Student: The target is a PqqD family protein from Bacillota, possibly just one domain of it: MEIIKRYCIKPNFVLRRIAGEYAIVPVDVESELTNAVMQPNETAAFIWQTFQQPMTEAEVVEKVKQEFDAPEEVIQNAVHRFVVESLKLRILEEKIK

The starting design is a 66-residue minibinder: PSPAEVDRLAARVGRDLLEIRRDDRIPKPVARRFAAGYIGMLMRRYPAYRDRFRQLLPAVYAAVDQ

The predicted pose of the binder on its target:
Amino acid sequence: MEIIKRYCIKPNFVLRRIAGEYAIVPVDVESELTNAVMQPNETAAFIWQTFQQPMTEAEVVEKVKQEFDAPEEVIQNAVHRFVVESLKLRILEEKIK
Amino acid sequence: PSPAEVDRLAARVGRDLLEIRRDDRIPKPVARRFAAGYIGMLMRRYPAYRDRFRQLLPAVYAAVDQ
């Protein structure tokens, strides 16, 4: 029996563009990210936007495949790395429901 | 990158950083700290043009104080 996990971007982060590049801006004064600048590339920004709703990795991979012309393995790895790194940075949270 | 390209980049960065302070989701002290950090990142990324990016700082601090 396998448990499928859903994830969602926390509400205390916004994605903005600065001179044509993406940047993640925390919206609270206590965020650890206020000391660092995160600049997702175009693919990571799309993954971010897709995770604005609770989604599994597989669901996000499918959405990315529809938008980007890349090998599925490359997309699977990009989504997984995004999830691992974003959980570590407390930008993404696991949803129970 | 050429000096002209960097000057255009710095101008766009300055404008867009000031627009972030107009985002109601972002507290003004947070926007100021983010902008200073972003400029610092650019100074490290483009060390030959450090002084040009440093010139963005006065506007970032002045606008937040209002």

Where do they meet?

Tutor: The binder's first two helices and their connecting loop cover the target's strand residues Val14, Arg16, Ile18 and Val25, reaching out to Ala19, Val27, Val29, Thr34, Val37 and Gln39. All structures and binding changes here are computed predictions, unconfirmed by measurement. Each candidate mutates the incumbent, the best design so far, and is compared with it.

Student: Binder Arg12, in the first helix, rests on target Ala19, and loop residue Ile26 on target Val14 and Val25. What is your best estimate for arginine 12 to tryptophan with isoleucine 26 to tyrosine?

Tutor: Binding weakens greatly, by this estimate, and no reliable pose emerges. The rings may be too bulky, though either mutation could be responsible.

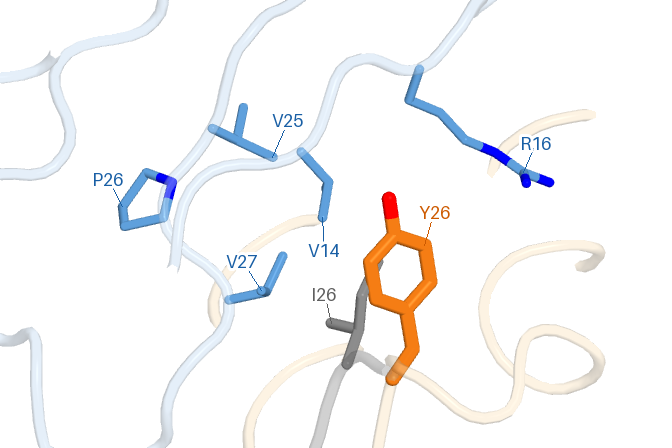
Isoleucine 26 to tyrosine near target Val14, Val25 and Val27, with the old side chain gray, the new one orange and target residues blue. Here and below, any dashes link polar atoms that lie close in one sampled model; the text goes by what most predictions agree on, which may be fewer bonds.

Student: Binder Ile20 lies against target Arg16 and Ile18, and Met41, in the second helix, against target Val37 and Gln39. What would you expect from isoleucine 20 to aspartate with methionine 41 to tryptophan?

Tutor: Expect much weaker binding, with no dependable placement. Aspartate might pair with target Arg16, but burying a charge beside Ile18 is probably costly. The tryptophan may also crowd its neighbours.

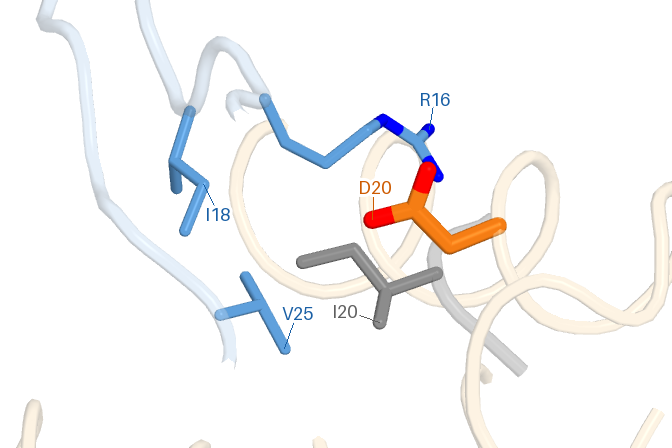
Isoleucine 20 to aspartate, overlaid on the earlier pose, with target Arg16, Ile18 and Val25.

Student: Would isoleucine 20 to aspartate compromise the hold if paired with arginine 45 to asparagine? Binder Arg45 hydrogen-bonds to target Gln39.

Tutor: Yes, likely severely, and the pose is again uncertain. The shared aspartate is the natural suspect, although asparagine may also be too short to reach target Gln39.

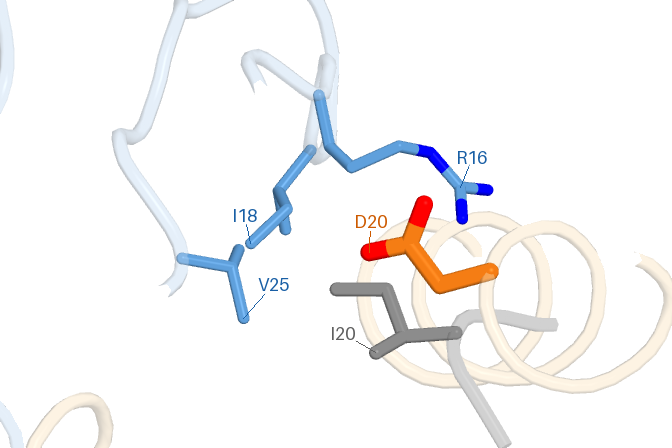
Isoleucine 20 to aspartate, superimposed on the earlier pose, beside target Arg16, Ile18 and Val25.

Student: Binder Asp23 forms a salt bridge with target Arg16, and Phe34, in the second helix, sits on target Ile18 and Val25. Tell me what aspartate 23 to phenylalanine with phenylalanine 34 to glutamate does to affinity.

Tutor: It lowers predicted affinity sharply, leaving no credible complex. Both plausibly mismatch the target: one removes an arginine's charge partner, and the other puts a charge on a greasy patch.

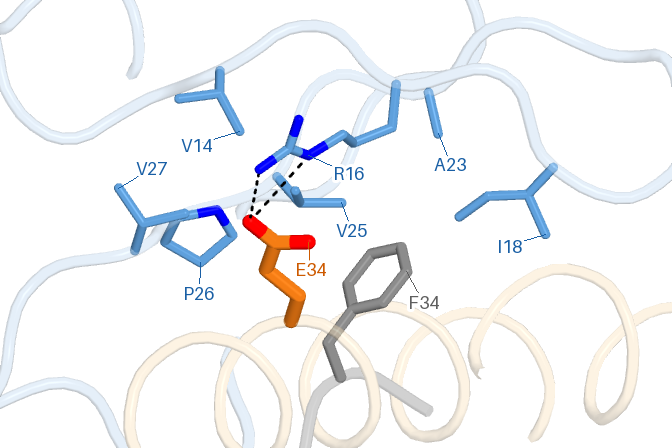
Phenylalanine 34 to glutamate among target Ile18, Ala23 and Val25.

Student: Binder Val13 also touches target Ile18. Does valine 13 to leucine with phenylalanine 34 to tryptophan strengthen, weaken or preserve binding?

Tutor: It weakens it greatly, by this estimate, with no convincing pose. Both stay hydrophobic but grow, so space around target Ile18 may be tight.

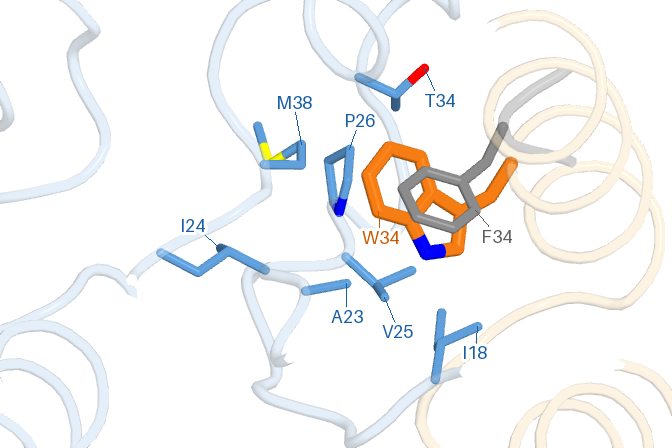
Phenylalanine 34 to tryptophan near target Ile18, Val25 and Pro26.

Student: What should I expect from phenylalanine 34 to leucine with arginine 45 to tyrosine, changing the contacts with target Ile18, Val25 and Gln39?

Tutor: Probably far weaker binding, and the binder finds no clear position. Leucine may underfill the ring's space, and tyrosine may miss the hydrogen bond to target Gln39.

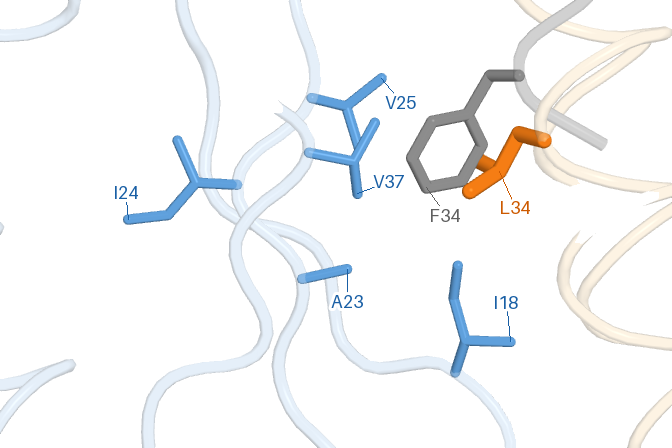
Phenylalanine 34 to leucine beside target Ile18, Val25 and Val37.

Student: Binder Asp16 touches target Ile18 and hydrogen-bonds to the Ala19 backbone. Binder Arg33 hydrogen-bonds to the target's Val29 backbone and to Thr34, which it also leans on. Would aspartate 16 to alanine with arginine 33 to serine loosen the hold?

Tutor: Yes, likely by a lot, and no trustworthy pose remains. Alanine's side chain cannot hydrogen-bond and serine has little reach, so anchors on both helices may go together.

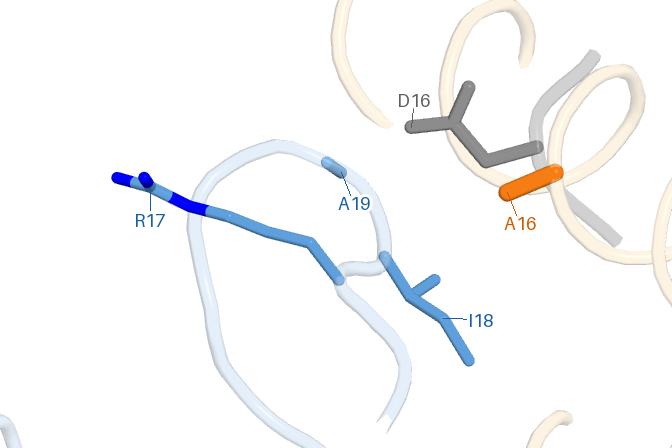
Aspartate 16 to alanine by target Arg17, Ile18 and Ala19.

Student: Binder Gly37, in the second helix, only grazes target Val37, and Phe53, in the third, has no lasting target contact. What does glycine 37 to arginine with phenylalanine 53 to tryptophan do to affinity?

Tutor: It raises predicted affinity, and this candidate becomes the incumbent. Binder Arg37 forms a salt bridge with target Glu32, while Trp53 stays off the interface. Binder Ile20 gains target Val25, and Val30 gains Pro26 and Asp28, although Ile26 leaves Val14 and Arg33 loses its backbone bond. The arginine's reach is the likelier cause, but tryptophan could help the fold.

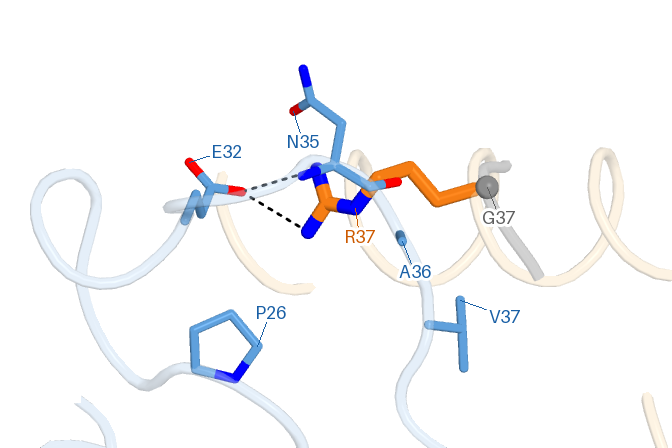
Glycine 37 to arginine with target Glu32, Asn35 and Val37.

Student: Binder Glu19 just brushes target Arg16. What is your estimate for glutamate 19 to aspartate with arginine 37 to lysine, at that new salt bridge?

Tutor: Binding is roughly preserved, by this estimate, so the incumbent stays. Binder Asp19 remains marginal, and Lys37 trades the salt bridge for hydrogen bonds to the backbone of target Leu33 and Thr34. A long, positive side chain apparently has more than one way to grip this loop.

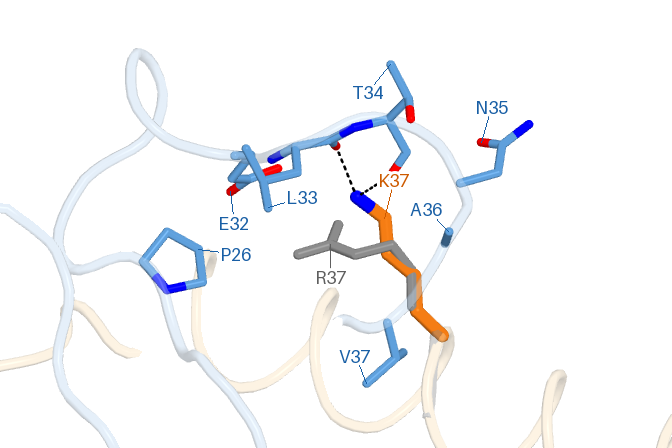
Arginine 37 to lysine near target Glu32, Leu33 and Thr34.

Student: Binder Phe34 now touches target Ile18, Val25 and Val37, and Met41 still meets Val37 and Gln39. What would you expect from phenylalanine 34 to isoleucine with methionine 41 to leucine?

Tutor: Expect much weaker binding, without a settled pose. Branched side chains may fail to reproduce a flat ring and a flexible methionine, so hydrophobicity alone seems insufficient.

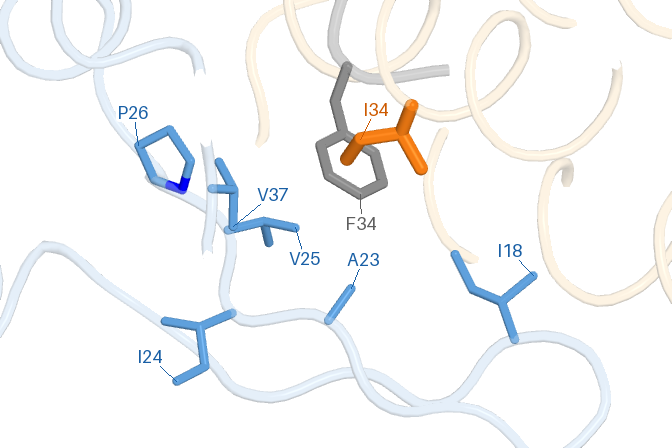
Phenylalanine 34 to isoleucine among target Ile18, Val25 and Val37.

Student: Would phenylalanine 34 to methionine with arginine 37 to leucine compromise the hold, given that same patch and the bridge to target Glu32?

Tutor: Yes, likely, though less drastically. Binder Met34 keeps only target Val25, and Leu37 settles on target Val37 without a salt bridge. Target Arg16 switches partners from binder Asp23 to Asp24. Thinner packing and the missing charge could both contribute.

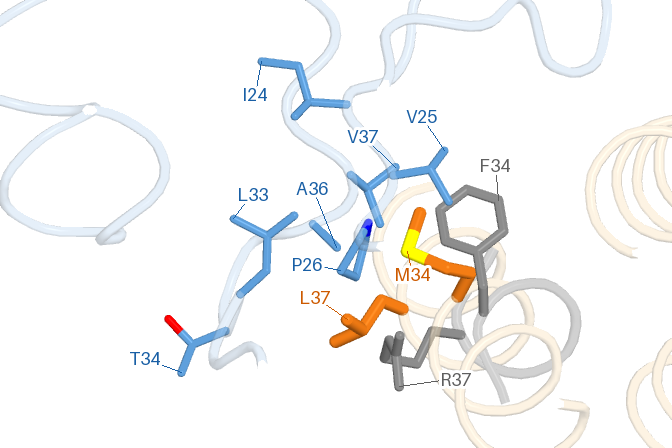
Phenylalanine 34 to methionine and arginine 37 to leucine, with target Val25, Pro26 and Val37.

Student: Neither Arg21 nor Asp24, in the incumbent's first helix, touches the target consistently. Tell me what arginine 21 to lysine with aspartate 24 to asparagine does to affinity.

Tutor: Predicted affinity rises, making this the new incumbent. Binder Lys21 makes no steady contact, but Asn24 nestles against target Val14 and Val27, perhaps because a neutral amide tolerates valines better than a charge does. Binder Leu17 gains target Ile18, Ile26 gains Val27, and Phe34 takes up Pro26 as Val30 leaves it. Binder Arg25 also stops crowding the like-charged target Arg16. Neither mutation is tested alone.

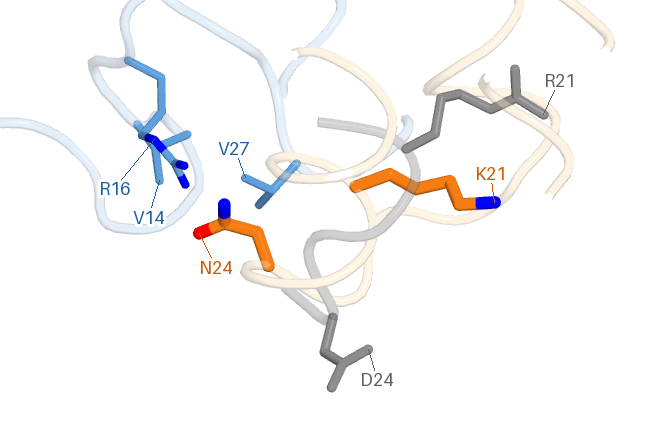
Aspartate 24 to asparagine and arginine 21 to lysine, with target Val14, Arg16 and Val27.

Student: Binder Arg12 still rests on target Ala19. Binder Tyr38, in the second helix, packs against target Ile18 and Val37 and hydrogen-bonds to Gln39 and the Ile18 backbone. How do you estimate arginine 12 to valine with tyrosine 38 to isoleucine?

Tutor: Binding weakens greatly, by this estimate. Binder Val12 keeps target Ala19, and Ile38 keeps the packing but neither hydrogen bond. Binder Phe34 also loses target Ile18. The missing hydroxyl probably matters, and a new bridge from binder Arg45 to target Glu21 does not compensate.

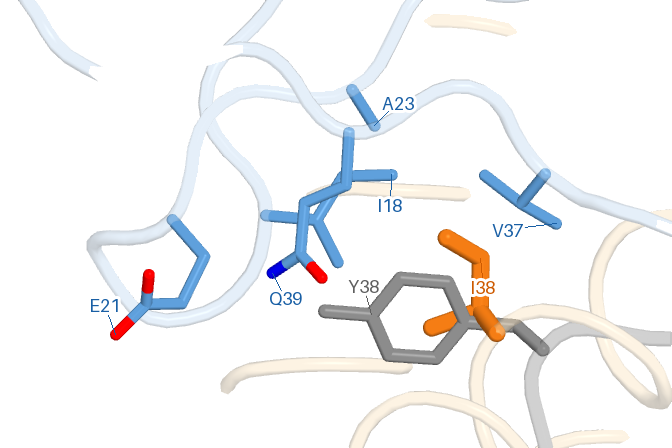
Tyrosine 38 to isoleucine near target Ile18, Val37 and Gln39.

Student: Binder Asn24 touches target Val14 and Val27, while Arg37 bridges to Glu32 and lies against Asn35. What would you expect from asparagine 24 to aspartate with arginine 37 to glycine?

Tutor: Much weaker binding, probably. Binder Asp24 loses both valines, Gly37 scarcely reaches the target, and Arg25 again approaches target Arg16. Since binder Lys21 and Trp53 remain, the earlier gains seem to depend on positions 24 and 37, in unknown shares.

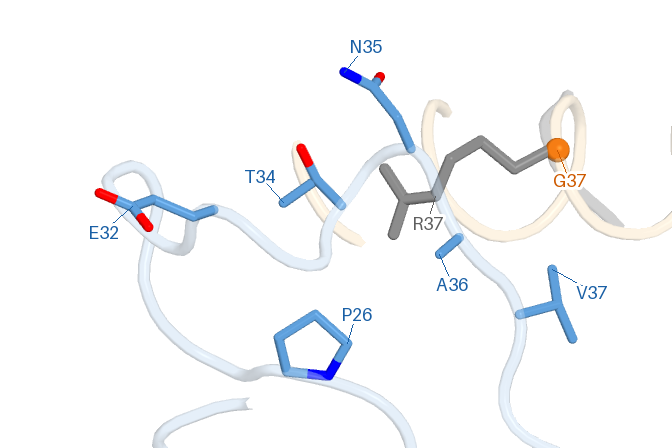
Arginine 37 to glycine beside target Glu32, Asn35 and Val37.

Student: Binder Val30, early in the second helix, contacts target Asp28, Val29 and Glu32. Would valine 30 to tyrosine with tyrosine 38 to threonine, at those bonds to target Ile18 and Gln39, compromise the hold?

Tutor: Yes, likely badly. Binder Tyr30 shifts to target Pro26, packing there and bonding to its backbone, while Thr38 keeps only its packing on target Ile18. Binder Arg37 loses its bridge to target Glu32, and Arg45 trades Gln39 for Glu21. Threonine's hydroxyl is probably too short to substitute, and the new ring may displace the helix.

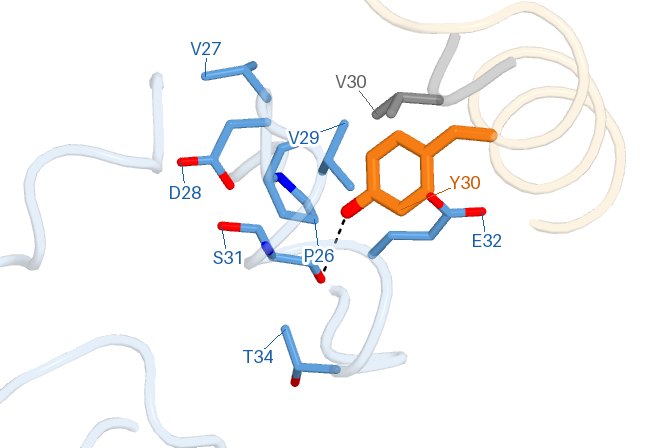
Valine 30 to tyrosine near target Pro26, Asp28, Val29 and Glu32.

Student: Binder Ile20 now covers target Arg16, Ile18 and Val25, and Arg37 holds Glu32 and Asn35. What does isoleucine 20 to proline with arginine 37 to serine do to affinity?

Tutor: It lowers predicted affinity steeply, with no reliable pose. Proline may disrupt the first helix, and serine probably cannot reach target Glu32.

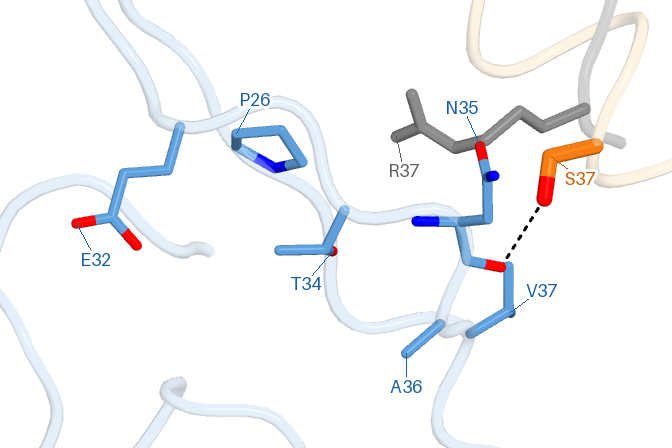
Arginine 37 to serine with target Glu32, Thr34 and Asn35.

Student: Which design comes out best?

Tutor: The incumbent carrying glycine 37 to arginine, phenylalanine 53 to tryptophan, arginine 21 to lysine and aspartate 24 to asparagine. It has a confidently modelled interface and far better predicted binding than the start: PSPAEVDRLAARVGRDLLEIKRDNRIPKPVARRFAARYIGMLMRRYPAYRDRWRQLLPAVYAAVDQ

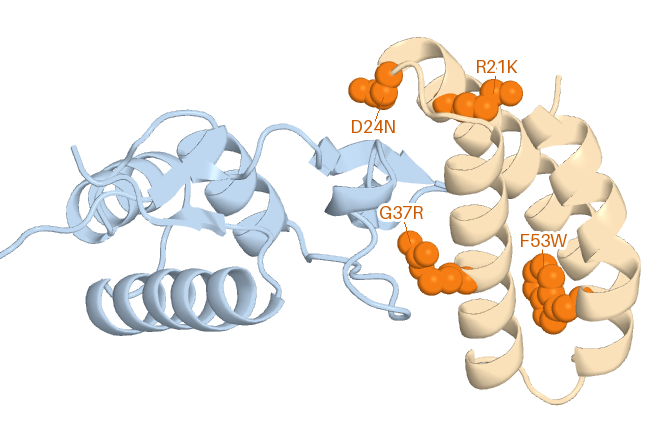
The final complex, with the target pale blue, the binder pale orange and side chains that differ from the start as orange spheres.

Student: So what does this target want from a binder?

Tutor: The predictions favor a close hydrophobic fit over target Ile18, Val25 and Val37, supplied by binder Val13, Leu17, Ile20, Phe34 and Met41. Binder Tyr38 adds a ring with a hydroxyl that reaches target Gln39 and the Ile18 backbone.

Around that core, they favor a long, positive side chain at binder position 37, facing the target's Glu32 loop, and neutral asparagine at 24, beside target Val14 and Val27. The best design also keeps binder Val30 and the polar links from Asp16 to the target's Ala19 backbone, Asp23 to Arg16, Arg33 to Glu32 and Arg45 to Gln39.

They disfavor charge or proline at binder position 20, shorter side chains at 38, small or greasy ones at 37, and every replacement tried for Phe34. Because the mutations all come in pairs, each single-position preference remains an inference.